Biochemist: The target is a cystatin domain-containing protein from Acrobeloides nanus, possibly just one domain of it: MNKRLYALFLFSVFCWYNIFVSGQCSLPGGICNQDPNSTEFQNVLKLALDEFNTKEQKNCDCLYETISVSNVSSQVVAGLLWRFEAVVAPNCDKGVQPQAYNFTVWIKVNGEAPEITWTPA

The starting binder is a nanobody: QVKLEESGGGLVQAGRSLRLSCAASEHISSFFLMGWFRQAPGKERESVAVIATLGGRTSYADSVKGRFTISRDNAKKTLYLQMNSLKPEDTAVYYCAAIDLDNPTTTSWGQGTQVTVSS

Predicted structure:
Amino acid sequence: MNKRLYALFLFSVFCWYNIFVSGQCSLPGGICNQDPNSTEFQNVLKLALDEFNTKEQKNCDCLYETISVSNVSSQVVAGLLWRFEAVVAPNCDKGVQPQAYNFTVWIKVNGEAPEITWTPA
Amino acid sequence: QVKLEESGGGLVQAGRSLRLSCAASEHISSFFLMGWFRQAPGKERESVAVIATLGGRTSYADSVKGRFTISRDNAKKTLYLQMNSLKPEDTAVYYCAAIDLDNPTTTSWGQGTQVTVSS
């Protein structure tokens, strides 16, 4: 019969099991949901917003601020890796529609500045 | 500025254990994470173990998994590294490091403590 199909089935089950196990919060390197109101995350959010405003702000007197934050998680890897979704809008231009972004903030242990990226949600 | 002071290094026979300590000038809640790093002569400094402040989660270099354990005592503002089953390859200067919540662009380092593992 199909040796290739049987092997692909076993490989898929093995990959799913490993992904599920490695994603649990209690495991090393696991992804953990985090309280958006924690002091730790609020400092992360400030870092992310400061970088976002540096790159995306068009008016120095008009800062982007969060309207909402959701799906906050962190992961201990080569440092501390945070992920979250934030809906942002500028604080002085009511005509600009709020926009959602997925943020990644990587706080490194090697003396380099945090690496901060975002993509439209 | 955070001050970190390592202790507990020394000369030890292969297969034996050591426990390193790192006293911090600030409460552990002041940091995103703390960690142990090491540097052997002629090599780059490498991560050994890290512990996140929130939730106490850890990560280890593959070369030390199962032998080394990072831990902390929040009341004593102290980070530990329990090093079991030591090998000559573990010989290095060991450094404590911390990343402050308020200044995460800069890693604070201790002065280092020498660990020498003889065969």

Where do they meet?

Structural biologist: Every structure and outcome here is a prediction, with no experiment behind it. Numbering runs sequentially along each chain, without an antibody scheme. The target offers a helix bearing E40, N43, V44 and L47, a strand and loop region from S74 to W82, and another from I107 to P114. The nanobody starts with CDR1 against target L80 and V109, CDR2 beside S74 and V76, and CDR3 reaching from the helix to P114.

Biochemist: Does the variant with P to L at position 104 gain or lose affinity compared with the start?

Structural biologist: It gains a great deal of predicted affinity and becomes the working design. In CDR3, proline touches target L47 and P114. Leucine gives up P114 but lies against N43, V44, L47 and I107, probably filling a largely hydrophobic patch between helix and strand. Contacts shift elsewhere too, with binder F32 reaching target W82.

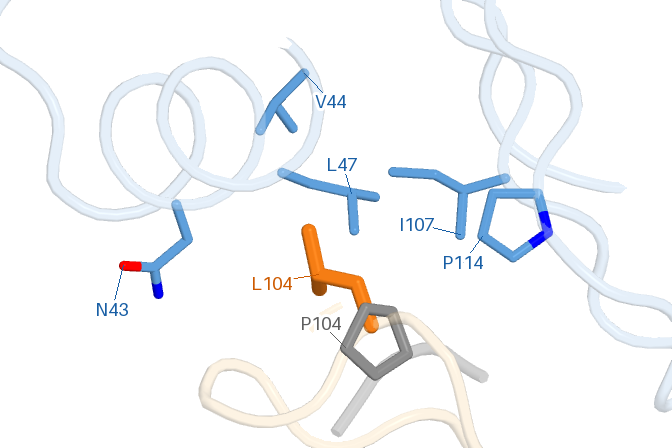
P to L at position 104 beside target N43, V44, L47, I107 and P114, with the old side chain gray, the new one orange and target residues blue. These views use one predicted model apiece and draw its polar contacts as dashes; the text goes by what most predictions agree on, which may be fewer bonds.

Biochemist: What does L to V at position 104 do to affinity?

Structural biologist: It reduces predicted affinity sharply, so leucine stays. Valine keeps target I107 but loses N43, V44 and L47. It is still hydrophobic, but apparently too short to reach the helix.

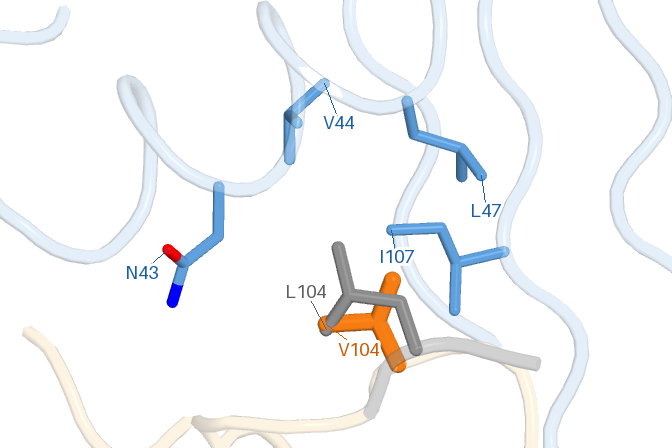
L to V at position 104, with target N43, V44, L47 and I107.

Biochemist: What happens to binding when the binder carries L to V at position 33?

Structural biologist: Binding is predicted to improve, and V33 joins the working design. This CDR1 leucine touches target G79, L80 and V109, while valine keeps just V109. Lost contacts don't explain a gain, though a smaller side chain may let the surrounding interface settle more comfortably.

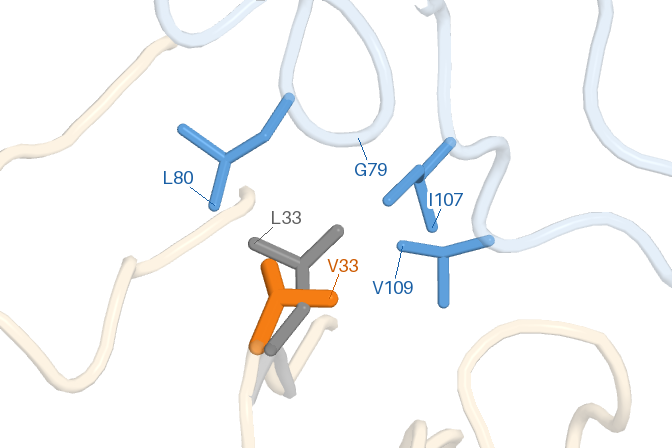
L to V at position 33, with target G79, L80, I107 and V109.

Biochemist: Consider L to Y at position 104 together with T to R at position 107. Worth it?

Structural biologist: Probably not; binding is predicted to fall, and neither is kept. Tyrosine retains target N43, L47 and I107 but loses V44. Further along CDR3, threonine hydrogen bonds to the backbone of target G111, and arginine extends that bonding to K108 and V109. Meanwhile, binder F32 and L101 lose contacts with the target helix. That loss may outweigh the new bonds, but I can't assign it to either substitution.

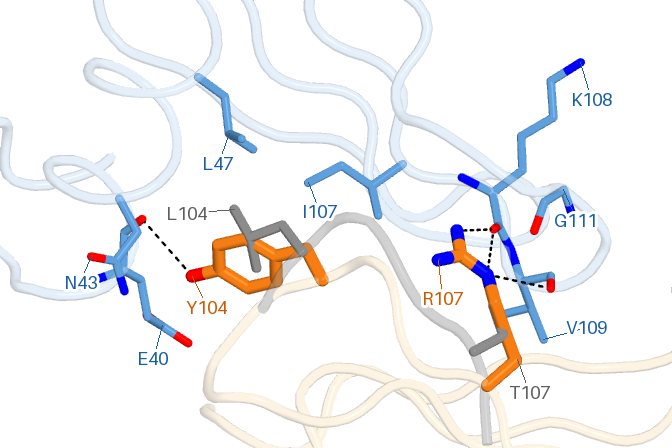
L to Y at position 104 and T to R at position 107, with target N43, L47, I107, K108, V109 and G111.

Biochemist: Explain whether I to L at position 28 gains or loses affinity.

Structural biologist: Neither; predicted affinity is about the same. This CDR1 position makes no lasting contact with the target in either form, and the working design keeps isoleucine.

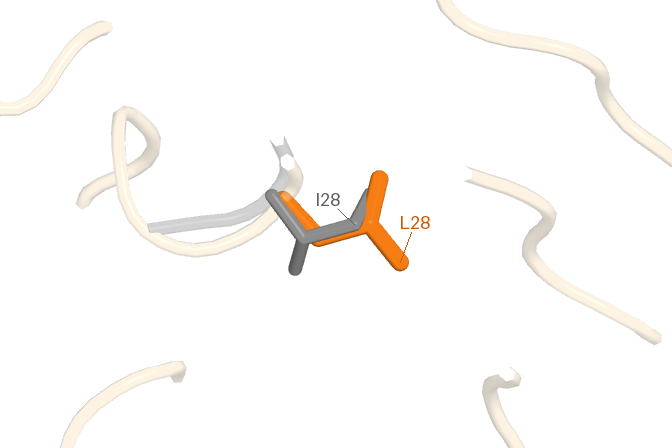
I to L at position 28, with no target residue near enough to draw.

Biochemist: What does L to S at position 54 do to affinity?

Structural biologist: It leaves computed affinity about where it is, and leucine stays. In CDR2, leucine rests against target E40, which serine only grazes. A hydrophobic contact with a charged glutamate seems to contribute little here.

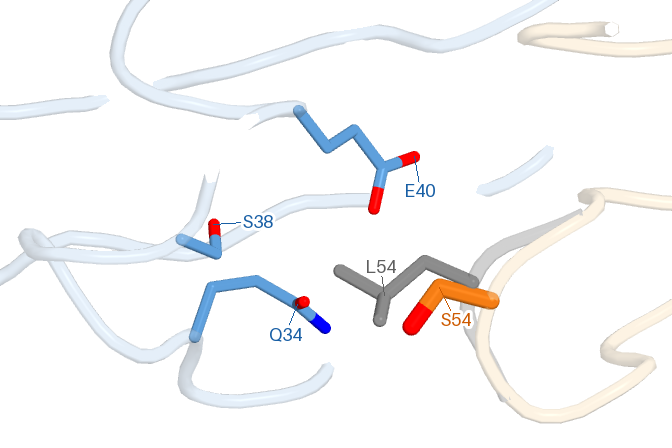
L to S at position 54, with target Q34, S38 and E40.

Biochemist: What happens to binding with I to F at position 99?

Structural biologist: Predicted binding deteriorates badly, so the variant is dropped. The CDR3 isoleucine sits against target V109. With phenylalanine, the nanobody can't be placed reliably on the target. The ring may be too bulky, but there are no trustworthy new contacts to check that against.

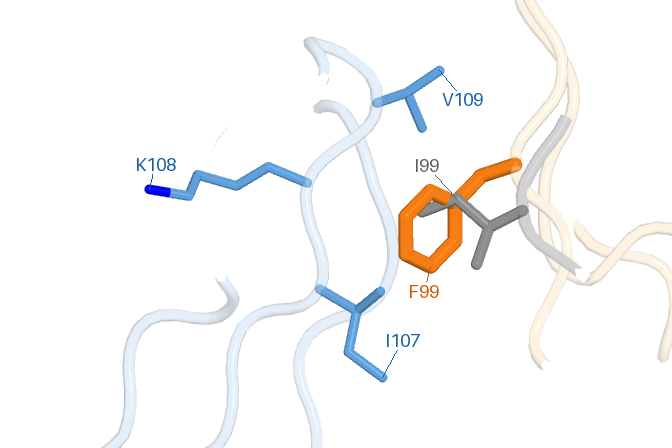
I to F at position 99, with target I107, K108 and V109.

Biochemist: Is L to F at position 104 worth making?

Structural biologist: Probably not; a large fall in binding is predicted, and leucine remains. Phenylalanine touches the same target residues, N43, V44, L47 and I107. However, binder L101 loses target T39 and E40, and binder T105 loses target P114. I infer that accommodating the ring displaces its CDR3 neighbours.

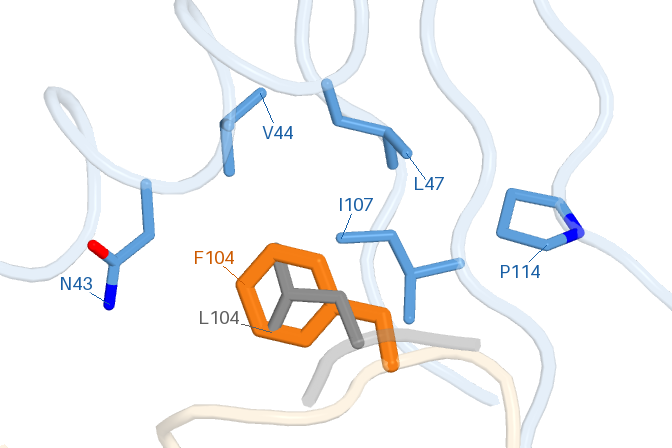
L to F at position 104, with target N43, V44, L47, I107 and P114.

Biochemist: Does the variant with A to G at position 52 and I to N at position 99 gain or lose affinity?

Structural biologist: It loses heavily in the prediction, and both substitutions are discarded. Binder A52 in CDR2 normally meets target L80, and binder I99 meets target V109, but this variant has no dependable docked arrangement. Both substitutions remove hydrophobic surface, so either or both could be responsible.

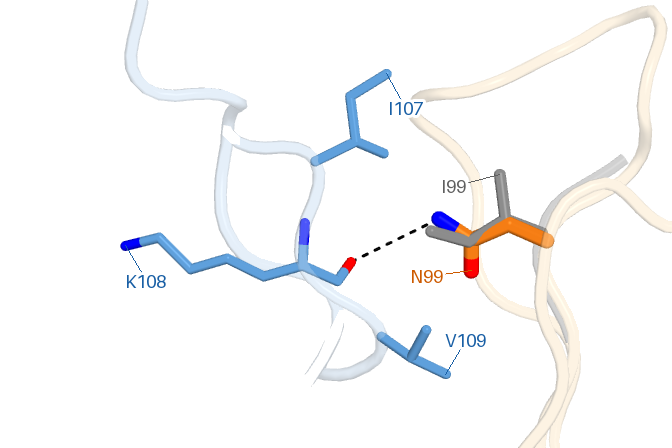
I to N at position 99, with target I107, K108 and V109.

Biochemist: What does D to R at position 100 do to affinity?

Structural biologist: It raises predicted affinity, and R100 is carried forward. Neither side chain at this CDR3 position touches the target consistently, so the contacts don't explain the gain. Reversing the charge might alter the loop's shape or its longer-range electrostatics.

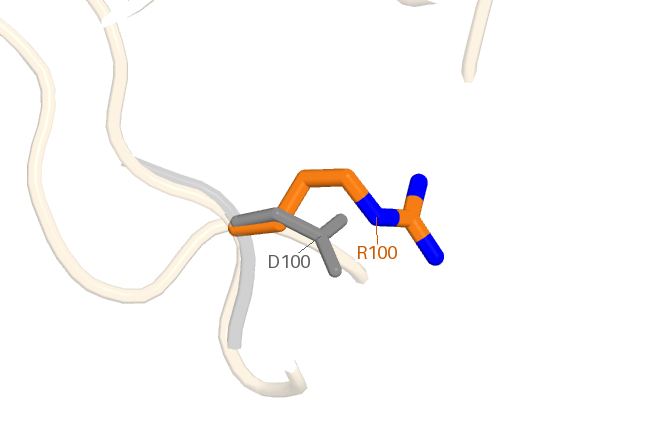
D to R at position 100, with no target residue close enough to show.

Biochemist: What happens to binding when the binder carries V to L at position 33?

Structural biologist: Binding is expected to deteriorate, so valine stays. In the current working design, valine touches target G79 and V109. Restoring leucine keeps G79 and adds L80, but loses V109. This agrees with the earlier comparison and suggests that the smaller residue fits better.

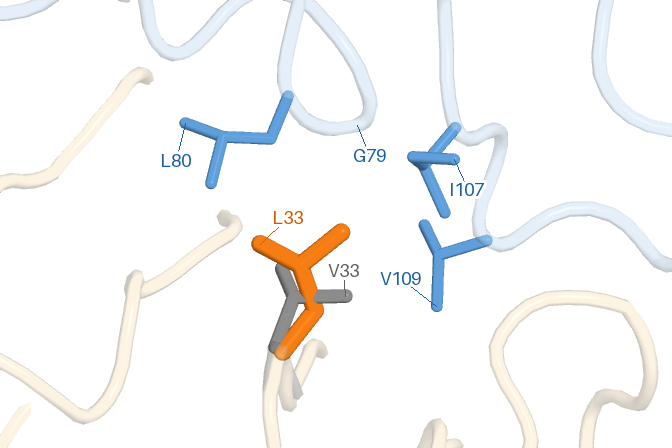
V to L at position 33, with target G79, L80, I107 and V109.

Biochemist: How about L to G at position 54? Worth it?

Structural biologist: Not for binding; no real change is expected, and it isn't adopted. Glycine hardly reaches target E40, where leucine rests. As with serine, the leucine side chain looks dispensable.

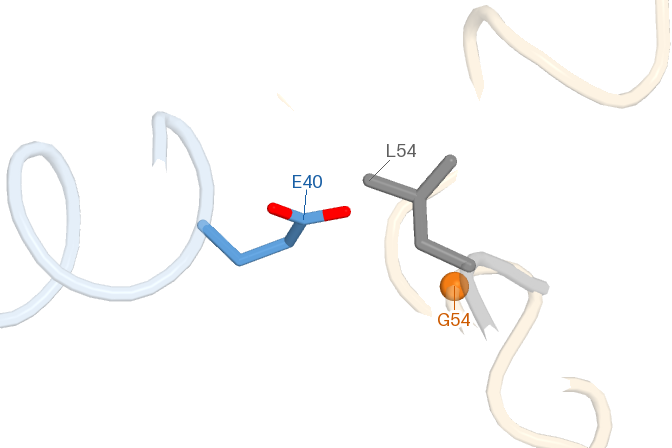
L to G at position 54, with target E40.

Biochemist: Explain whether L to W at position 54, with G to D at position 55, gains or loses affinity.

Structural biologist: The variant gains predicted affinity, and both CDR2 substitutions enter the working design. Tryptophan keeps leucine's contact with target E40 and extends to L80 and W82, hydrophobic partners that suit its broad ring. Aspartate brushes target Q34, whereas glycine has no regular partner. Binder V50 also picks up target V109. The tryptophan contacts offer a plausible explanation, but neither substitution appears alone, so the credit belongs to the pair.

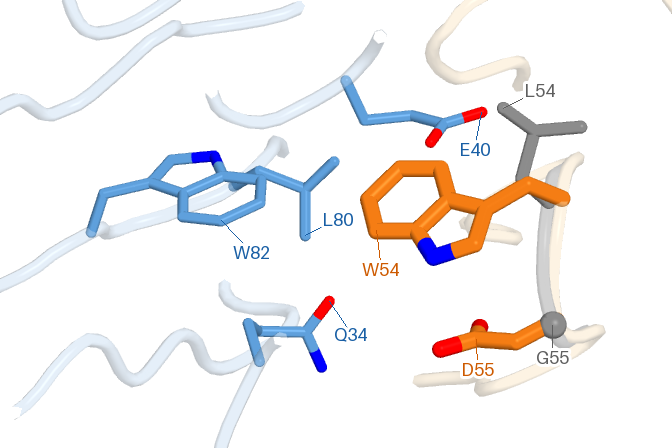
L to W at position 54 and G to D at position 55, with target Q34, E40, L80 and W82.

Biochemist: What does R to L at position 57 do to affinity?

Structural biologist: It reduces modelled affinity, so arginine is retained. This CDR2 arginine lies against target C32 and hydrogen bonds to both the side chain and backbone of S74. Leucine touches target C25 and C32, but its side chain can't make those bonds. Binder D55 gains a hydrogen bond to target Q34, apparently too little to compensate.

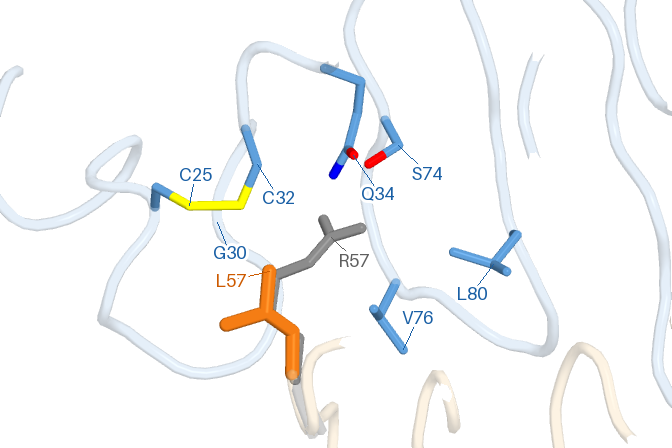
R to L at position 57, with target C25, C32, Q34 and S74.

Biochemist: What happens to binding with V to Y at position 33?

Structural biologist: Predicted binding deteriorates sharply, and valine stays. Tyrosine keeps target V109 and adds L80, but binder F37 loses target N110, and binder V50 loses target V76 and A78. The ring probably props neighbouring surfaces apart, consistent with the milder penalty for leucine.

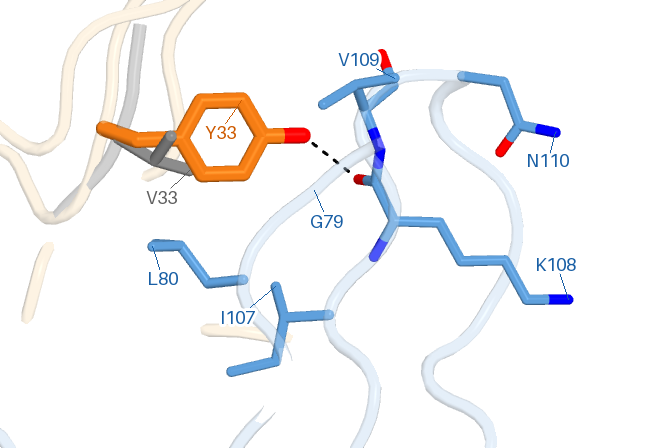
V to Y at position 33, with target G79, L80, V109 and N110.

Biochemist: Would A to L at position 52 be worthwhile?

Structural biologist: Probably not; binding is predicted to fall steeply, so alanine remains. Leucine adds target V76 to alanine's contact with L80. Yet binder T58 loses its backbone hydrogen bond with target G29, and binder V50 loses target V109. The extra bulk seems to push CDR2 out of position.

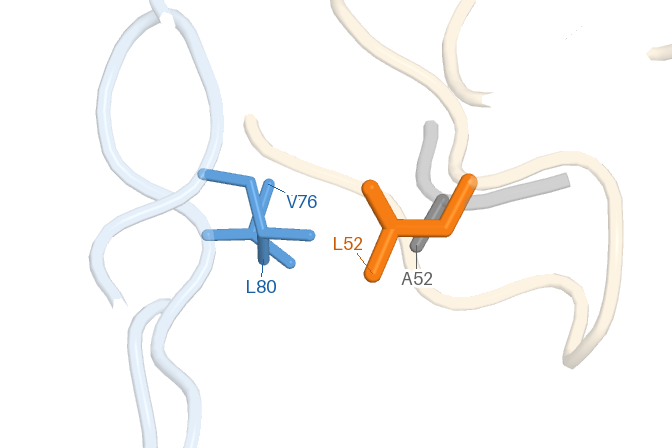
A to L at position 52, with target V76 and L80.

Biochemist: Does A to S at position 97 gain or lose affinity?

Structural biologist: Neither; computed affinity is essentially conserved, and the working design keeps alanine. At the base of CDR3, alanine only skims target V109, while serine hydrogen bonds to its backbone. The new bond may merely repay the cost of taking a hydroxyl out of water.

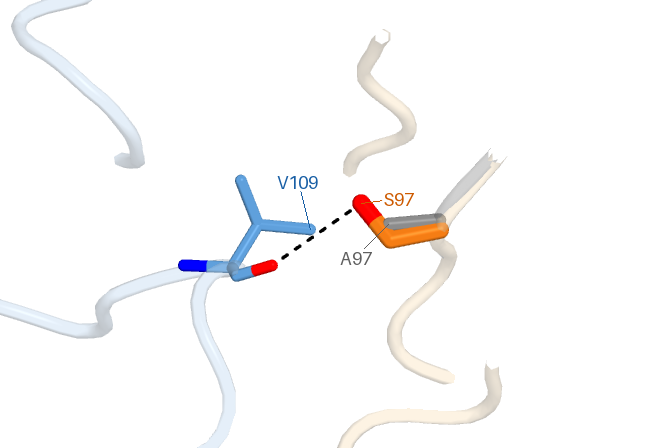
A to S at position 97, with target V109.

Biochemist: What does T to F at position 107 do to affinity?

Structural biologist: It lowers predicted affinity, so threonine stays. Threonine touches target V109 and hydrogen bonds to the G111 backbone. Phenylalanine spreads over V109, N110 and G111 without that bond, and binder F37, V50 and I99 all lose target V109. Those losses probably outweigh the additions, which include a hydrogen bond from binder R45 to the backbone of target N110.

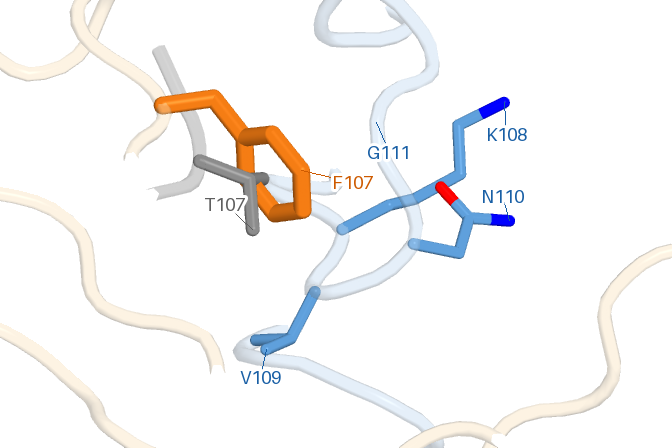
T to F at position 107, with target K108, V109, N110 and G111.

Biochemist: What happens to binding when the binder carries L to N at position 104?

Structural biologist: Binding is predicted to deteriorate greatly, and leucine is kept. Its contacts with target N43, V44, L47 and I107 dwindle to a glancing touch on L47. Asparagine is similar in size but polar, which likely suits this hydrophobic patch poorly.

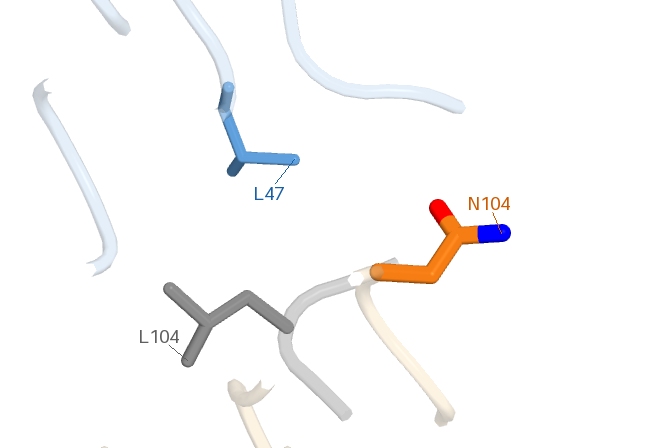
L to N at position 104 near target L47, with the old binder laid onto the new pose.

Biochemist: Which design comes out best overall?

Structural biologist: The working design with V33, W54, D55, R100 and L104 as its substitutions. It is predicted to bind far better than the start, and its interface is modelled with confidence. Its sequence is: QVKLEESGGGLVQAGRSLRLSCAASEHISSFFVMGWFRQAPGKERESVAVIATWDGRTSYADSVKGRFTISRDNAKKTLYLQMNSLKPEDTAVYYCAAIRLDNLTTTSWGQGTQVTVSS

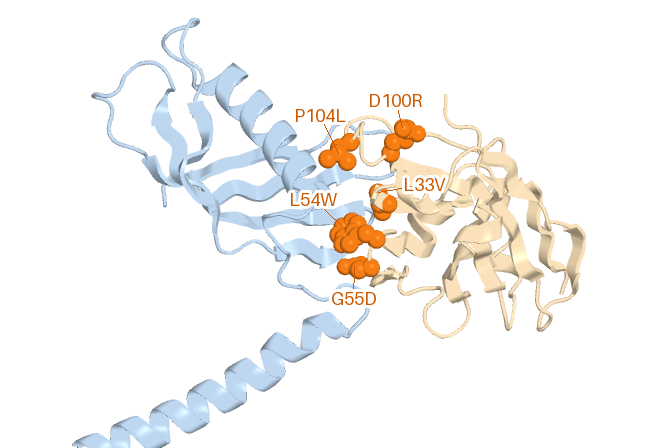
The whole final complex, with the target pale blue, the binder pale orange and the side chains that differ from the start as orange spheres.

Biochemist: So what does this target want from a binder?

Structural biologist: The predictions favor hydrophobic side chains of closely matched size. Binder position 104 does best with leucine, spanning the target helix and I107; the shorter, polar and aromatic alternatives all fare worse. Around target V109, they favor a compact V33 and keeping I99, supported by binder F37 and V50. Target L80 is met by a small A52 and, along with target W82, by the binder's aromatic F32 and W54, although F32 is never varied and W54 is favored only as a pair with D55.

Among polar residues, they favor keeping binder R57 bonded to target S74 and binder T107 bonded to the backbone of target G111. They also prefer arginine to aspartate at binder position 100, for reasons the contacts don't reveal. What they most consistently disfavor is added bulk at binder positions 33, 52, 99, 104 and 107, where a larger side chain can cost its neighbours their contacts or unsettle the whole interface.